# Computed effects of binder mutations against PdxH

The target is pyridoxine/pyridoxamine 5'-phosphate oxidase, PdxH, from bacteria.

Target sequence: MNKQEMLTLMSANPAFYLATVDGDQLRVRGMLLYKADENGLIFHSGTMKEVYTQIQKNPKVECCFNDFKTGRQLRVRGQLEIVNDNALKDEIASHPSRAFLKPWKESGELSDFYETFAVFKMTDGVGVTWTMDTNFEPNVDVAL

Starting design, a minibinder: MKIDVELSPYEEFVFDAINDSLPPGEDQPYAPRERSDFKTDEEYLEYRKKVREAVRAFIDANR

Predicted structure:
Amino acid sequence: MNKQEMLTLMSANPAFYLATVDGDQLRVRGMLLYKADENGLIFHSGTMKEVYTQIQKNPKVECCFNDFKTGRQLRVRGQLEIVNDNALKDEIASHPSRAFLKPWKESGELSDFYETFAVFKMTDGVGVTWTMDTNFEPNVDVAL
Amino acid sequence: MKIDVELSPYEEFVFDAINDSLPPGEDQPYAPRERSDFKTDEEYLEYRKKVREAVRAFIDANR
């Protein structure tokens, strides 16, 4: 897949697995993509989550997206920046796809939303596609 | 009429990821619940219908 096809695949399949490093231990969990475009990937978690501390200590990650309708898997590796931008946090929380964040933002008792809602950005992403047709072929890196 | 409340494996993954992205607390209207948390099958199916609607709305809004 080319860059634009990869961005489209990620946007259509926003639930993905994120691999992180915890010292010498690999960790994996599910994540939700907010946006994938020419400016990079944006997604989020909370500062109370173990994944947040892992990214703070080692920003190198890999995302694994699956499109089961076409039998394609997309792996995107890069480094995450923790983005401390309250305007971006407001944008994400007000987006129709993120209605489930409303109680977090509107509750004064759940600690300050701006201090606990964590936003990650990847601008140096490198994508690798996997399919059954390419199972025995060398990986082809595509800059995102 | 029987309400279809089935989620595909991907939709189940989306539901789990939504819940994993939130802080702990009772304020999560679509928190994971089991049949045993409800008095009747009808109440459980209504909850499952709302979960599926929320998951599909999330997927559609991200396109």
């Amino acid at each position: 897949m080319n860059k634009q096809e990869m961005l489209t695949l990620m946007s259509a399949n926003p639930a993905f697995y994120l691999a992180t490093v915890d010292g010498d231990q690999l960790r994996v969990r599910g994540m939700l993509l907010y946006k994938a475009d020419e400016n990079g990937l944006i997604f989020h978690s909370g500062t109370m989550k173990e994944v947040y501390t892992q990214i703070q200590k080692n920003p190198k990650v890999e995302c694994c997206f699956n499109d089961f309708k076409t039998g394609r898997q997309l792996r995107v590796r890069g480094q995450l920046e923790i983005v401390n931008d309250n305007a971006l946090k407001d944008e994400i929380a007000s987006h129709p796809s993120r209605a489930f964040l409303k109680p977090w933002k509107e509750s004064g008792e759940l600690s300050d939303f701006y201090e606990t809602f964590a936003v990650f950005k990847m601008t140096d992403g490198v994508g690798v596609t996997w399919t059954m047709d390419t199972n025995f072929e060398p990986n082809v890196d595509v800059a995102l | 009429m029987k309400i279809d409340v089935e989620l595909s494996p991907y939709e189940e993954f989306v539901f789990d990821a939504i819940n994993d992205s939130l802080p702990p607390g009772e304020d999560q209207p679509y928190a994971p619940r089991e049949r045993s948390d409800f008095k009747t099958d009808e109440e459980y199916l209504e909850y499952r219908k709302k979960v599926r609607e929320a998951v599909r709305a999330f997927i559609d809004a991200n396109r």

All structures and binding effects described here are computed predictions, and nothing has been measured.

## 1. N62S

Mutant N62S replaces Asn62, in the binder's helix 2, with Ser, and predicted binding is improved over the starting design. Asn62 rests against the target's Pro14 and hydrogen-bonds to the target's Arg98. Ser62 keeps the Pro14 contact and loses the bond to Arg98. The smaller side chain may simply sit more easily beside Pro14, which would suggest that the link to Arg98 is worth little here. N62S becomes the working design, the reference for the next mutant.

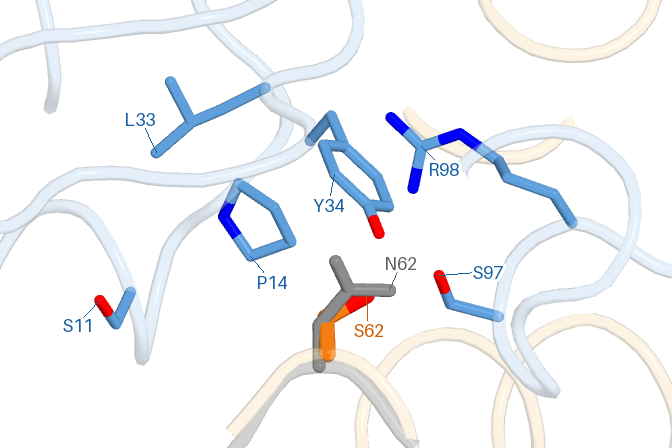
Close-up of N62S, with the old side chain in gray, the new one in orange and target residues, including Pro14 and Arg98, in blue. Only one of the repeated predictions is pictured each time, with dashes for its possible hydrogen bonds; the description keeps to bonds found in a majority of the models.

## 2. P23A

Mutant P23A changes Pro23, in the loop after the binder's helix 1, to Ala; computed binding goes down. Pro23 lies against the target's Met48 and Trp104, whereas Ala23 reaches only Trp104. Nearby, the binder's Pro24 picks up Met48 and its Ser21 meets Phe100, but the backbone hydrogen bond from the binder's Leu22 to the target's Lys49 disappears. A likely reason is that Ala is too small to fill the space Pro occupied. The working design still carries Pro23.

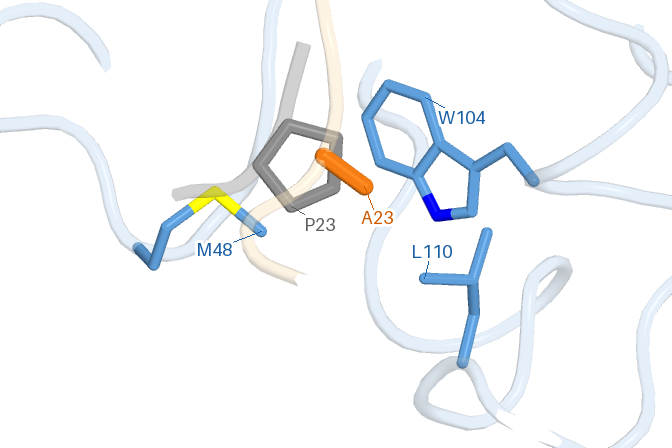
Close-up of P23A beside the target's Met48 and Trp104.

## 3. L22Y/F58E

This double mutant changes Leu22, in the loop after helix 1, to Tyr and Phe58, in helix 2, to Glu. By the model, it is far less likely to bind than the working design. Leu22 gives a backbone hydrogen bond to the target's Lys49 and touches Phe100 and Trp104, while Phe58 covers Pro14, Leu32, Ser97, Arg98 and Phe100. The model does not settle on a reliable arrangement for the mutant, so its new contacts cannot be read. Glu puts a negative charge where an aromatic ring met a largely apolar surface, which may contribute, but the pair does not show which mutation does the damage. Both are dropped.

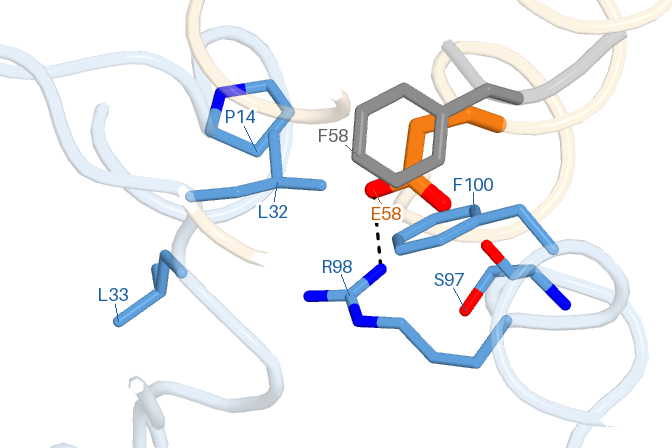
Close-up of F58E, from the double mutant, near the target's Pro14, Leu32, Arg98 and Phe100.

## 4. P23F/Q28W

Here two loop residues of the binder become large aromatics, Pro23 to Phe and Gln28 to Trp, and the modelled interaction gets weaker. Phe23 keeps the contacts with the target's Met48 and Trp104 and adds Thr116. Trp28 lies against Phe100, which Gln28 only grazes along with Pro103. Set against these gains, Leu22 loses its backbone hydrogen bond to Lys49, as it does in P23A. The added bulk may disturb the loop, though the two mutations cannot be judged separately. The working design is unchanged.

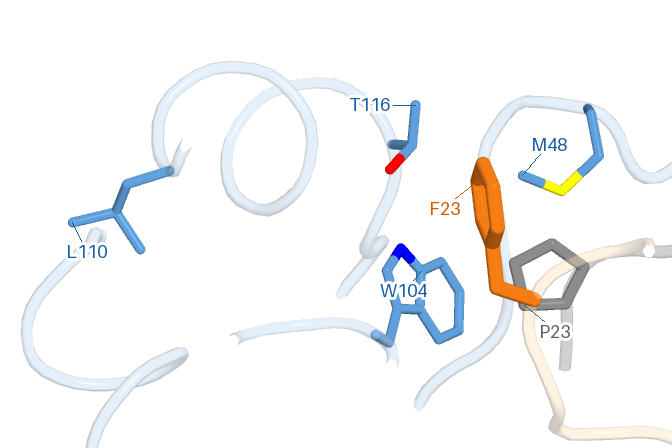
Close-up of P23F, from the double mutant, with the target's Met48, Trp104 and Thr116.

## 5. I18L

Mutant I18L swaps Ile18, in helix 1 of the binder, for its isomer Leu. Predicted binding is reduced. Both side chains touch the target's Leu32 and Phe100, and the binder's Ser21 even gains a contact with Phe100. The contacts therefore do not explain the drop. Ile and Leu are equally greasy but branch differently, so a poorer fit is possible. Ile18 stays.

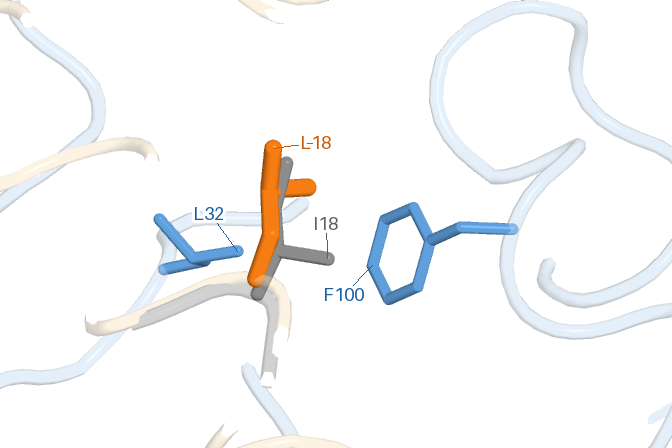
Close-up of I18L against the target's Leu32 and Phe100.

## 6. V14Y

In mutant V14Y, Val14 of the binder's helix 1 becomes Tyr, and computed binding goes down by a large margin. Val14 makes only light contact with the target's Ala15 and Leu32; Tyr14 presses on both and on Pro14 as well. Other parts of the interface pay for this. The binder's Tyr10 loses a hydrogen bond to the backbone of the target's Asn13, Ile18 leaves Leu32, and the salt bridge between the binder's Asp20 and the target's Lys49 is gone. Tyr is probably too large for this position and displaces its neighbors. The mutation is not carried forward.

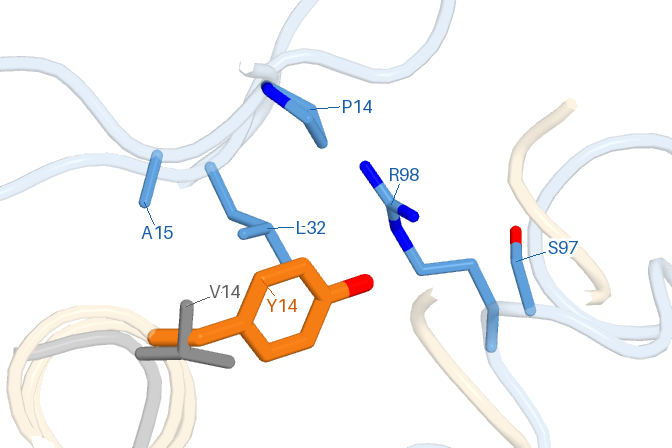
Close-up of V14Y near the target's Pro14, Ala15 and Leu32.

## 7. I18T

Mutant I18T returns to Ile18 in helix 1, this time putting Thr there, and by the model it is less likely to bind. Thr18 still touches the target's Leu32 but no longer reaches Phe100. The binder's Asp20 loses both its backbone hydrogen bond and its salt bridge to Lys49, and Tyr10 loses its bond to the backbone of Asn13. Partial replacements appear: the binder's Asn19 forms a backbone hydrogen bond to Lys49, and Ala17 meets Gly30 and Met31. Thr is more polar than Ile, which plausibly suits this apolar contact less well. Ile18 is kept.

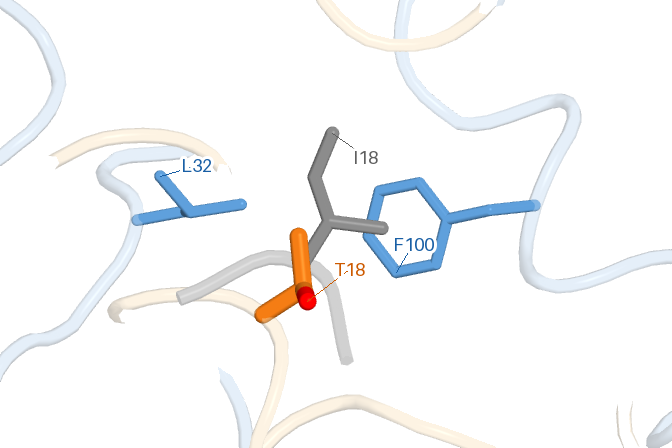
Close-up of I18T against the target's Leu32 and Phe100.

## 8. Q28M

Mutant Q28M gives the binder's loop a Met in place of Gln28. The modelled interaction gets weaker, even though the local contacts grow. Gln28 just brushes the target's Phe100 and Pro103, while Met28 lies firmly against both. Nothing in the contacts accounts for the loss, so the reason stays open. Gln28 remains in the working design.

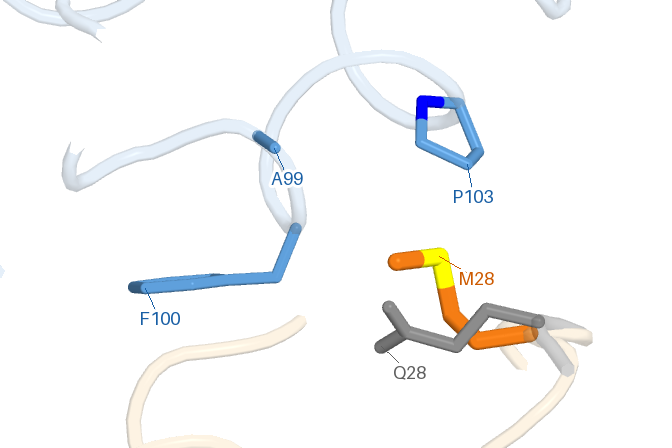
Close-up of Q28M near the target's Phe100 and Pro103.

## 9. Y30G

Mutant Y30G removes the side chain of Tyr30, in the binder's loop, by changing it to Gly; predicted binding is reduced. Neither residue holds a steady contact with the target. The one recorded loss is at a distance, where the binder's Tyr10 gives up its hydrogen bond to the backbone of the target's Asn13. Gly makes a chain more flexible, so a less well-ordered loop is a possible cause. Tyr30 stays in place.

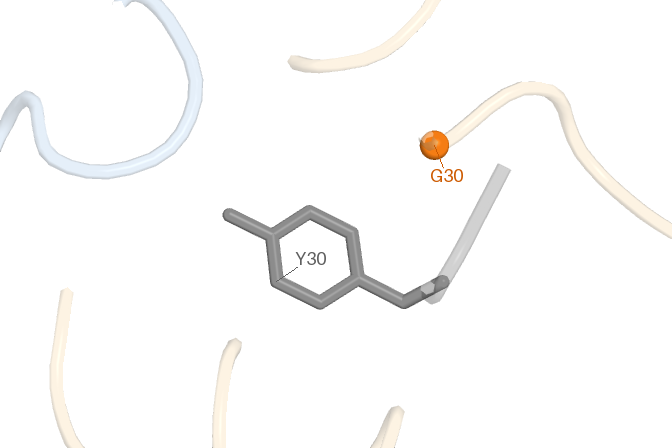
Close-up of Y30G, with the old binder laid onto the new pose and no target residue close enough to be drawn.

## 10. S21W/F58D

This double mutant turns Ser21, in helix 1, into Trp and Phe58, in helix 2, into Asp. Computed binding falls far below that of the working design. Ser21 lightly touches the target's Leu32, His44, Phe100 and Trp104, and Phe58 covers Pro14, Leu32, Ser97, Arg98 and Phe100. No trustworthy placement of the mutant emerges, so the new contacts are unknown. Replacing an aromatic ring with a charged side chain is a plausible problem, as is the bulk of Trp, but the pair does not separate them. Neither mutation is retained.

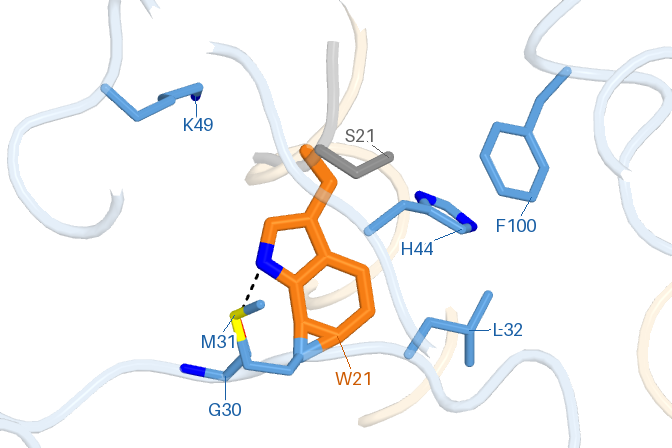
Close-up of S21W, from the double mutant, near the target's Leu32, His44 and Phe100.

## 11. S21I/A61G

Here Ser21, in helix 1, becomes Ile and Ala61, in helix 2, becomes Gly, and the pair is more likely to bind, by the model. Ile21 settles against the target's Leu32 and His44, where Ser21 had only light contacts. Gly61 gives up Ala61's contact with Pro96 and now just grazes His95 and Ser97. There are losses elsewhere: the binder's Tyr10 leaves Phe68, Ile18 leaves Leu32, and Asp20 loses its salt bridge with Lys49. The apolar Ile beside Leu32 may well help, but the share of each mutation is unknown. Both enter the working design.

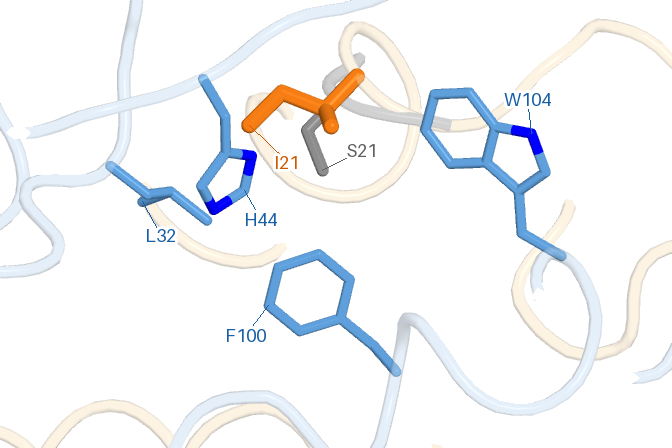
Close-up of S21I, from the double mutant, with the target's Leu32, His44, Phe100 and Trp104.

## 12. D20E

Mutant D20E lengthens the acidic side chain at position 20, in the binder's helix 1, and predicted binding is improved. Asp20 offers a backbone hydrogen bond to the target's Lys49. Glu20 keeps that bond and also lies against Arg29, while the binder's Ala17 gains a contact with Met31. The longer acid probably benefits from being close to a positively charged Arg. Glu20 joins the working design.

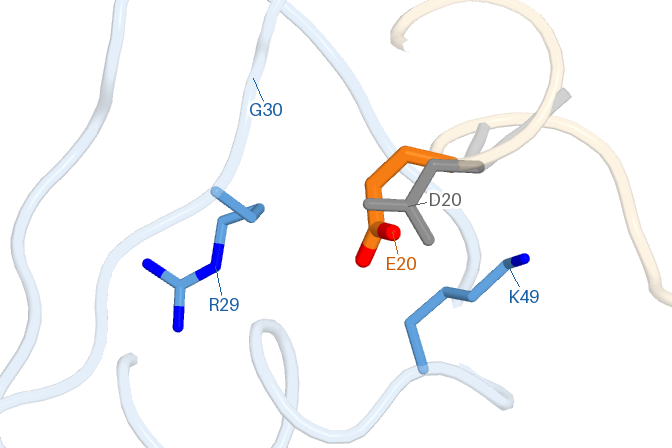
Close-up of D20E near the target's Arg29 and Lys49.

## 13. A54E

Mutant A54E places Glu at position 54, in the binder's helix 2, where there was a small Ala. It is far less likely to bind, by the model. Ala54 only skims the target's Phe100, yet Glu54 rests on Ala99 and Phe100 and hydrogen-bonds to the backbone of Phe100. The binder's Phe58 gains Ser97, and its Leu22 loses Trp104. This mostly favorable tally does not explain so large a drop; the cost of bringing a charge up to an apolar surface is one possibility. Ala54 is kept.

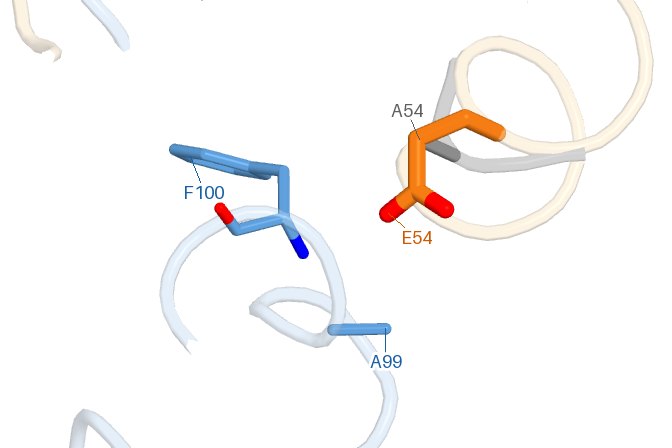
Close-up of A54E against the target's Ala99 and Phe100.

## 14. F13L/A57L

This double mutant replaces Phe13, in helix 1, and Ala57, in helix 2, with Leu, and the modelled interaction becomes much weaker. Phe13 touches the target's Ala15, Phe16, Tyr17 and Gly30; Ala57 makes slight contact with Pro96 and Ser97. The model gives no dependable pose for the mutant, so what the two Leu residues do is unclear. Position 13 loses an aromatic ring and position 57 gains bulk, and either change could be at fault. The working design keeps Phe13 and Ala57.

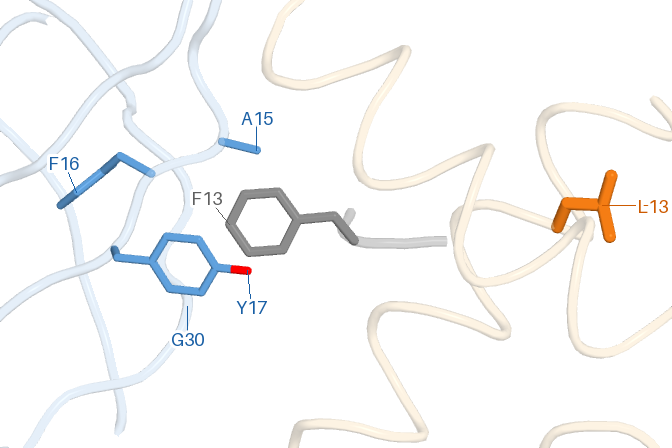
Close-up of F13L, from the double mutant, laid onto the earlier design's pose near the target's Ala15, Phe16, Tyr17 and Gly30.

## 15. E20I/F58Y

In this pair, Glu20 of helix 1 becomes Ile and Phe58 of helix 2 becomes Tyr; computed binding goes down sharply. Ile20 keeps the backbone hydrogen bond to the target's Lys49 but loses the contact with Arg29. Tyr58 retains Phe58's contacts with Pro14, Leu32 and Arg98, adds Phe100, and hydrogen-bonds to the backbones of Pro14 and Leu33. Tyr10 also gains a bond to the backbone of Asn13, while the binder's Arg63 ends up near the target's Lys69, a pairing of like charges. Losing the acid beside Arg29 may matter, but the two mutations are not separated and the contacts leave much unexplained. Neither is adopted.

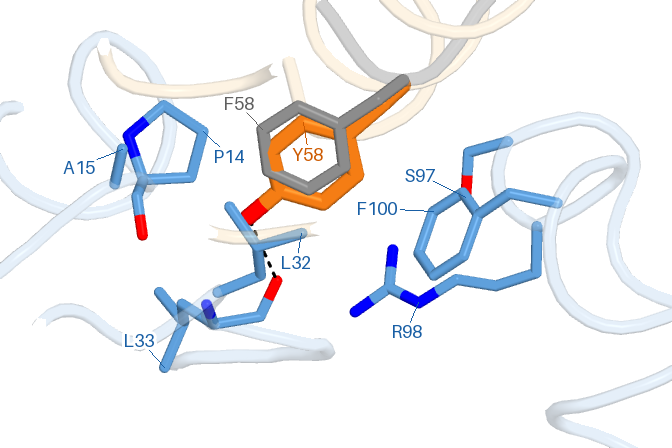
Close-up of F58Y, from the double mutant, near the target's Pro14, Leu32, Leu33, Arg98 and Phe100.

## 16. L22N

Mutant L22N puts a polar Asn in place of Leu22, in the loop after helix 1, and predicted binding is essentially unchanged. Both residues make the backbone hydrogen bond to the target's Lys49. Leu22 also lies against Phe100 and Trp104; Asn22 trades those contacts for a side-chain hydrogen bond to the backbone of Phe100. The polar bond may roughly offset the lost apolar contact. With no gain predicted, the working design retains Leu22.

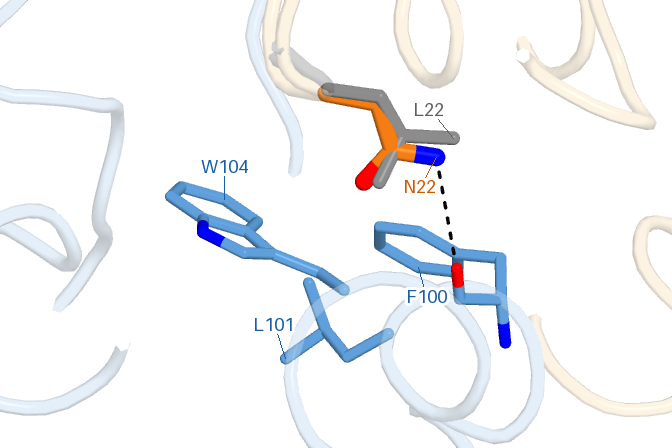
Close-up of L22N near the target's Phe100 and Trp104.

## 17. F58D

Mutant F58D tests Asp alone at position 58, in the binder's helix 2, and predicted binding is greatly reduced. Phe58 covers the target's Pro14, Leu32 and Arg98. Asp58 keeps Leu32 and forms a salt bridge with Arg98, but loses Pro14. The binder's Tyr10 gains Pro14 and a hydrogen bond to the backbone of Asn13, while Phe13 leaves Gly30 and Leu22 leaves Trp104. The new salt bridge apparently does not make up for the lost aromatic bulk. Phe58 stays.

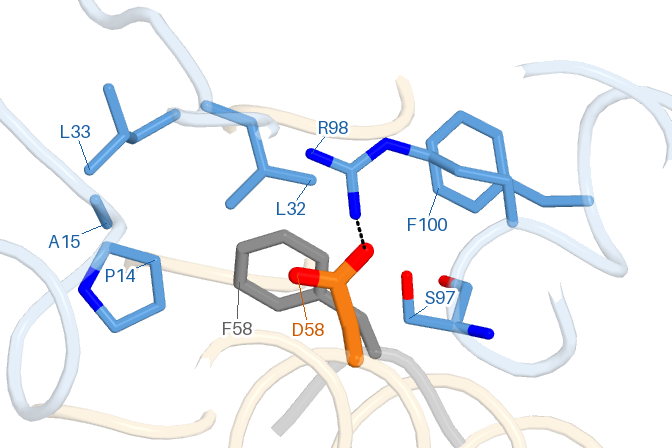
Close-up of F58D near the target's Pro14, Leu32 and Arg98.

## Final design

The best design by prediction is the one reached with D20E. It carries D20E, S21I, A61G and N62S, and its computed binding is far better than that of the starting design.

Final sequence: MKIDVELSPYEEFVFDAINEILPPGEDQPYAPRERSDFKTDEEYLEYRKKVREAVRAFIDGSR

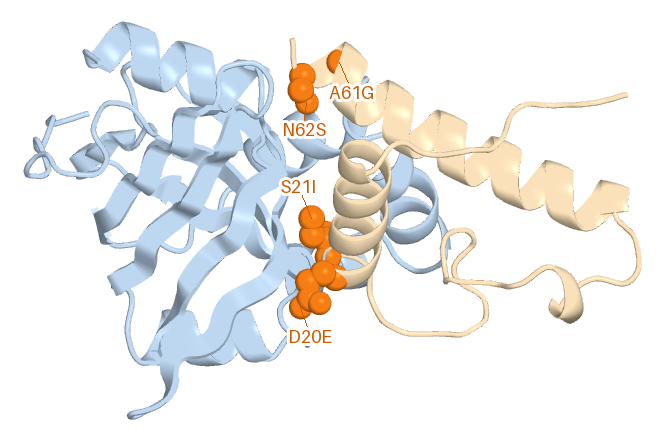
The whole final complex, with the target in pale blue, the binder in pale orange and the side chains that differ from the start as orange spheres.

## What this target wants from a binder

The predictions favor an apolar core built from both binder helices. Phe58 is its clearest requirement: Asp alone is strongly disfavored there despite a salt bridge to the target's Arg98, and the pairs containing Glu or Asp do no better. Tyr58 was tried only alongside E20I, so it remains unresolved. Ile is favored at position 18, beside the target's Phe100, over both Leu and Thr. Phe13 covers Ala15, Phe16, Tyr17 and Gly30 and is best kept, though its only replacement came with A57L.

Near the target's Arg29 and Lys49, an acid suits position 20, with Glu favored over Asp. Ile at position 21 looks promising beside Leu32 and His44, but its benefit is not separated from that of Gly61. In the loop, Pro23 is favored over Ala, and the pair containing Phe23 also loses. Position 22 tolerates Leu or Asn, both of which keep the backbone hydrogen bond to Lys49. Ser is preferred to Asn at position 62.

The predictions advise against Tyr at position 14 and Glu at position 54, where the smaller Val and Ala do better. Gln28 is better left alone than changed to Met, and Tyr30 than changed to Gly. V14Y, Q28M and A54E all add local contacts and still lose, so a new contact is worth having only if the rest of the interface can accommodate it.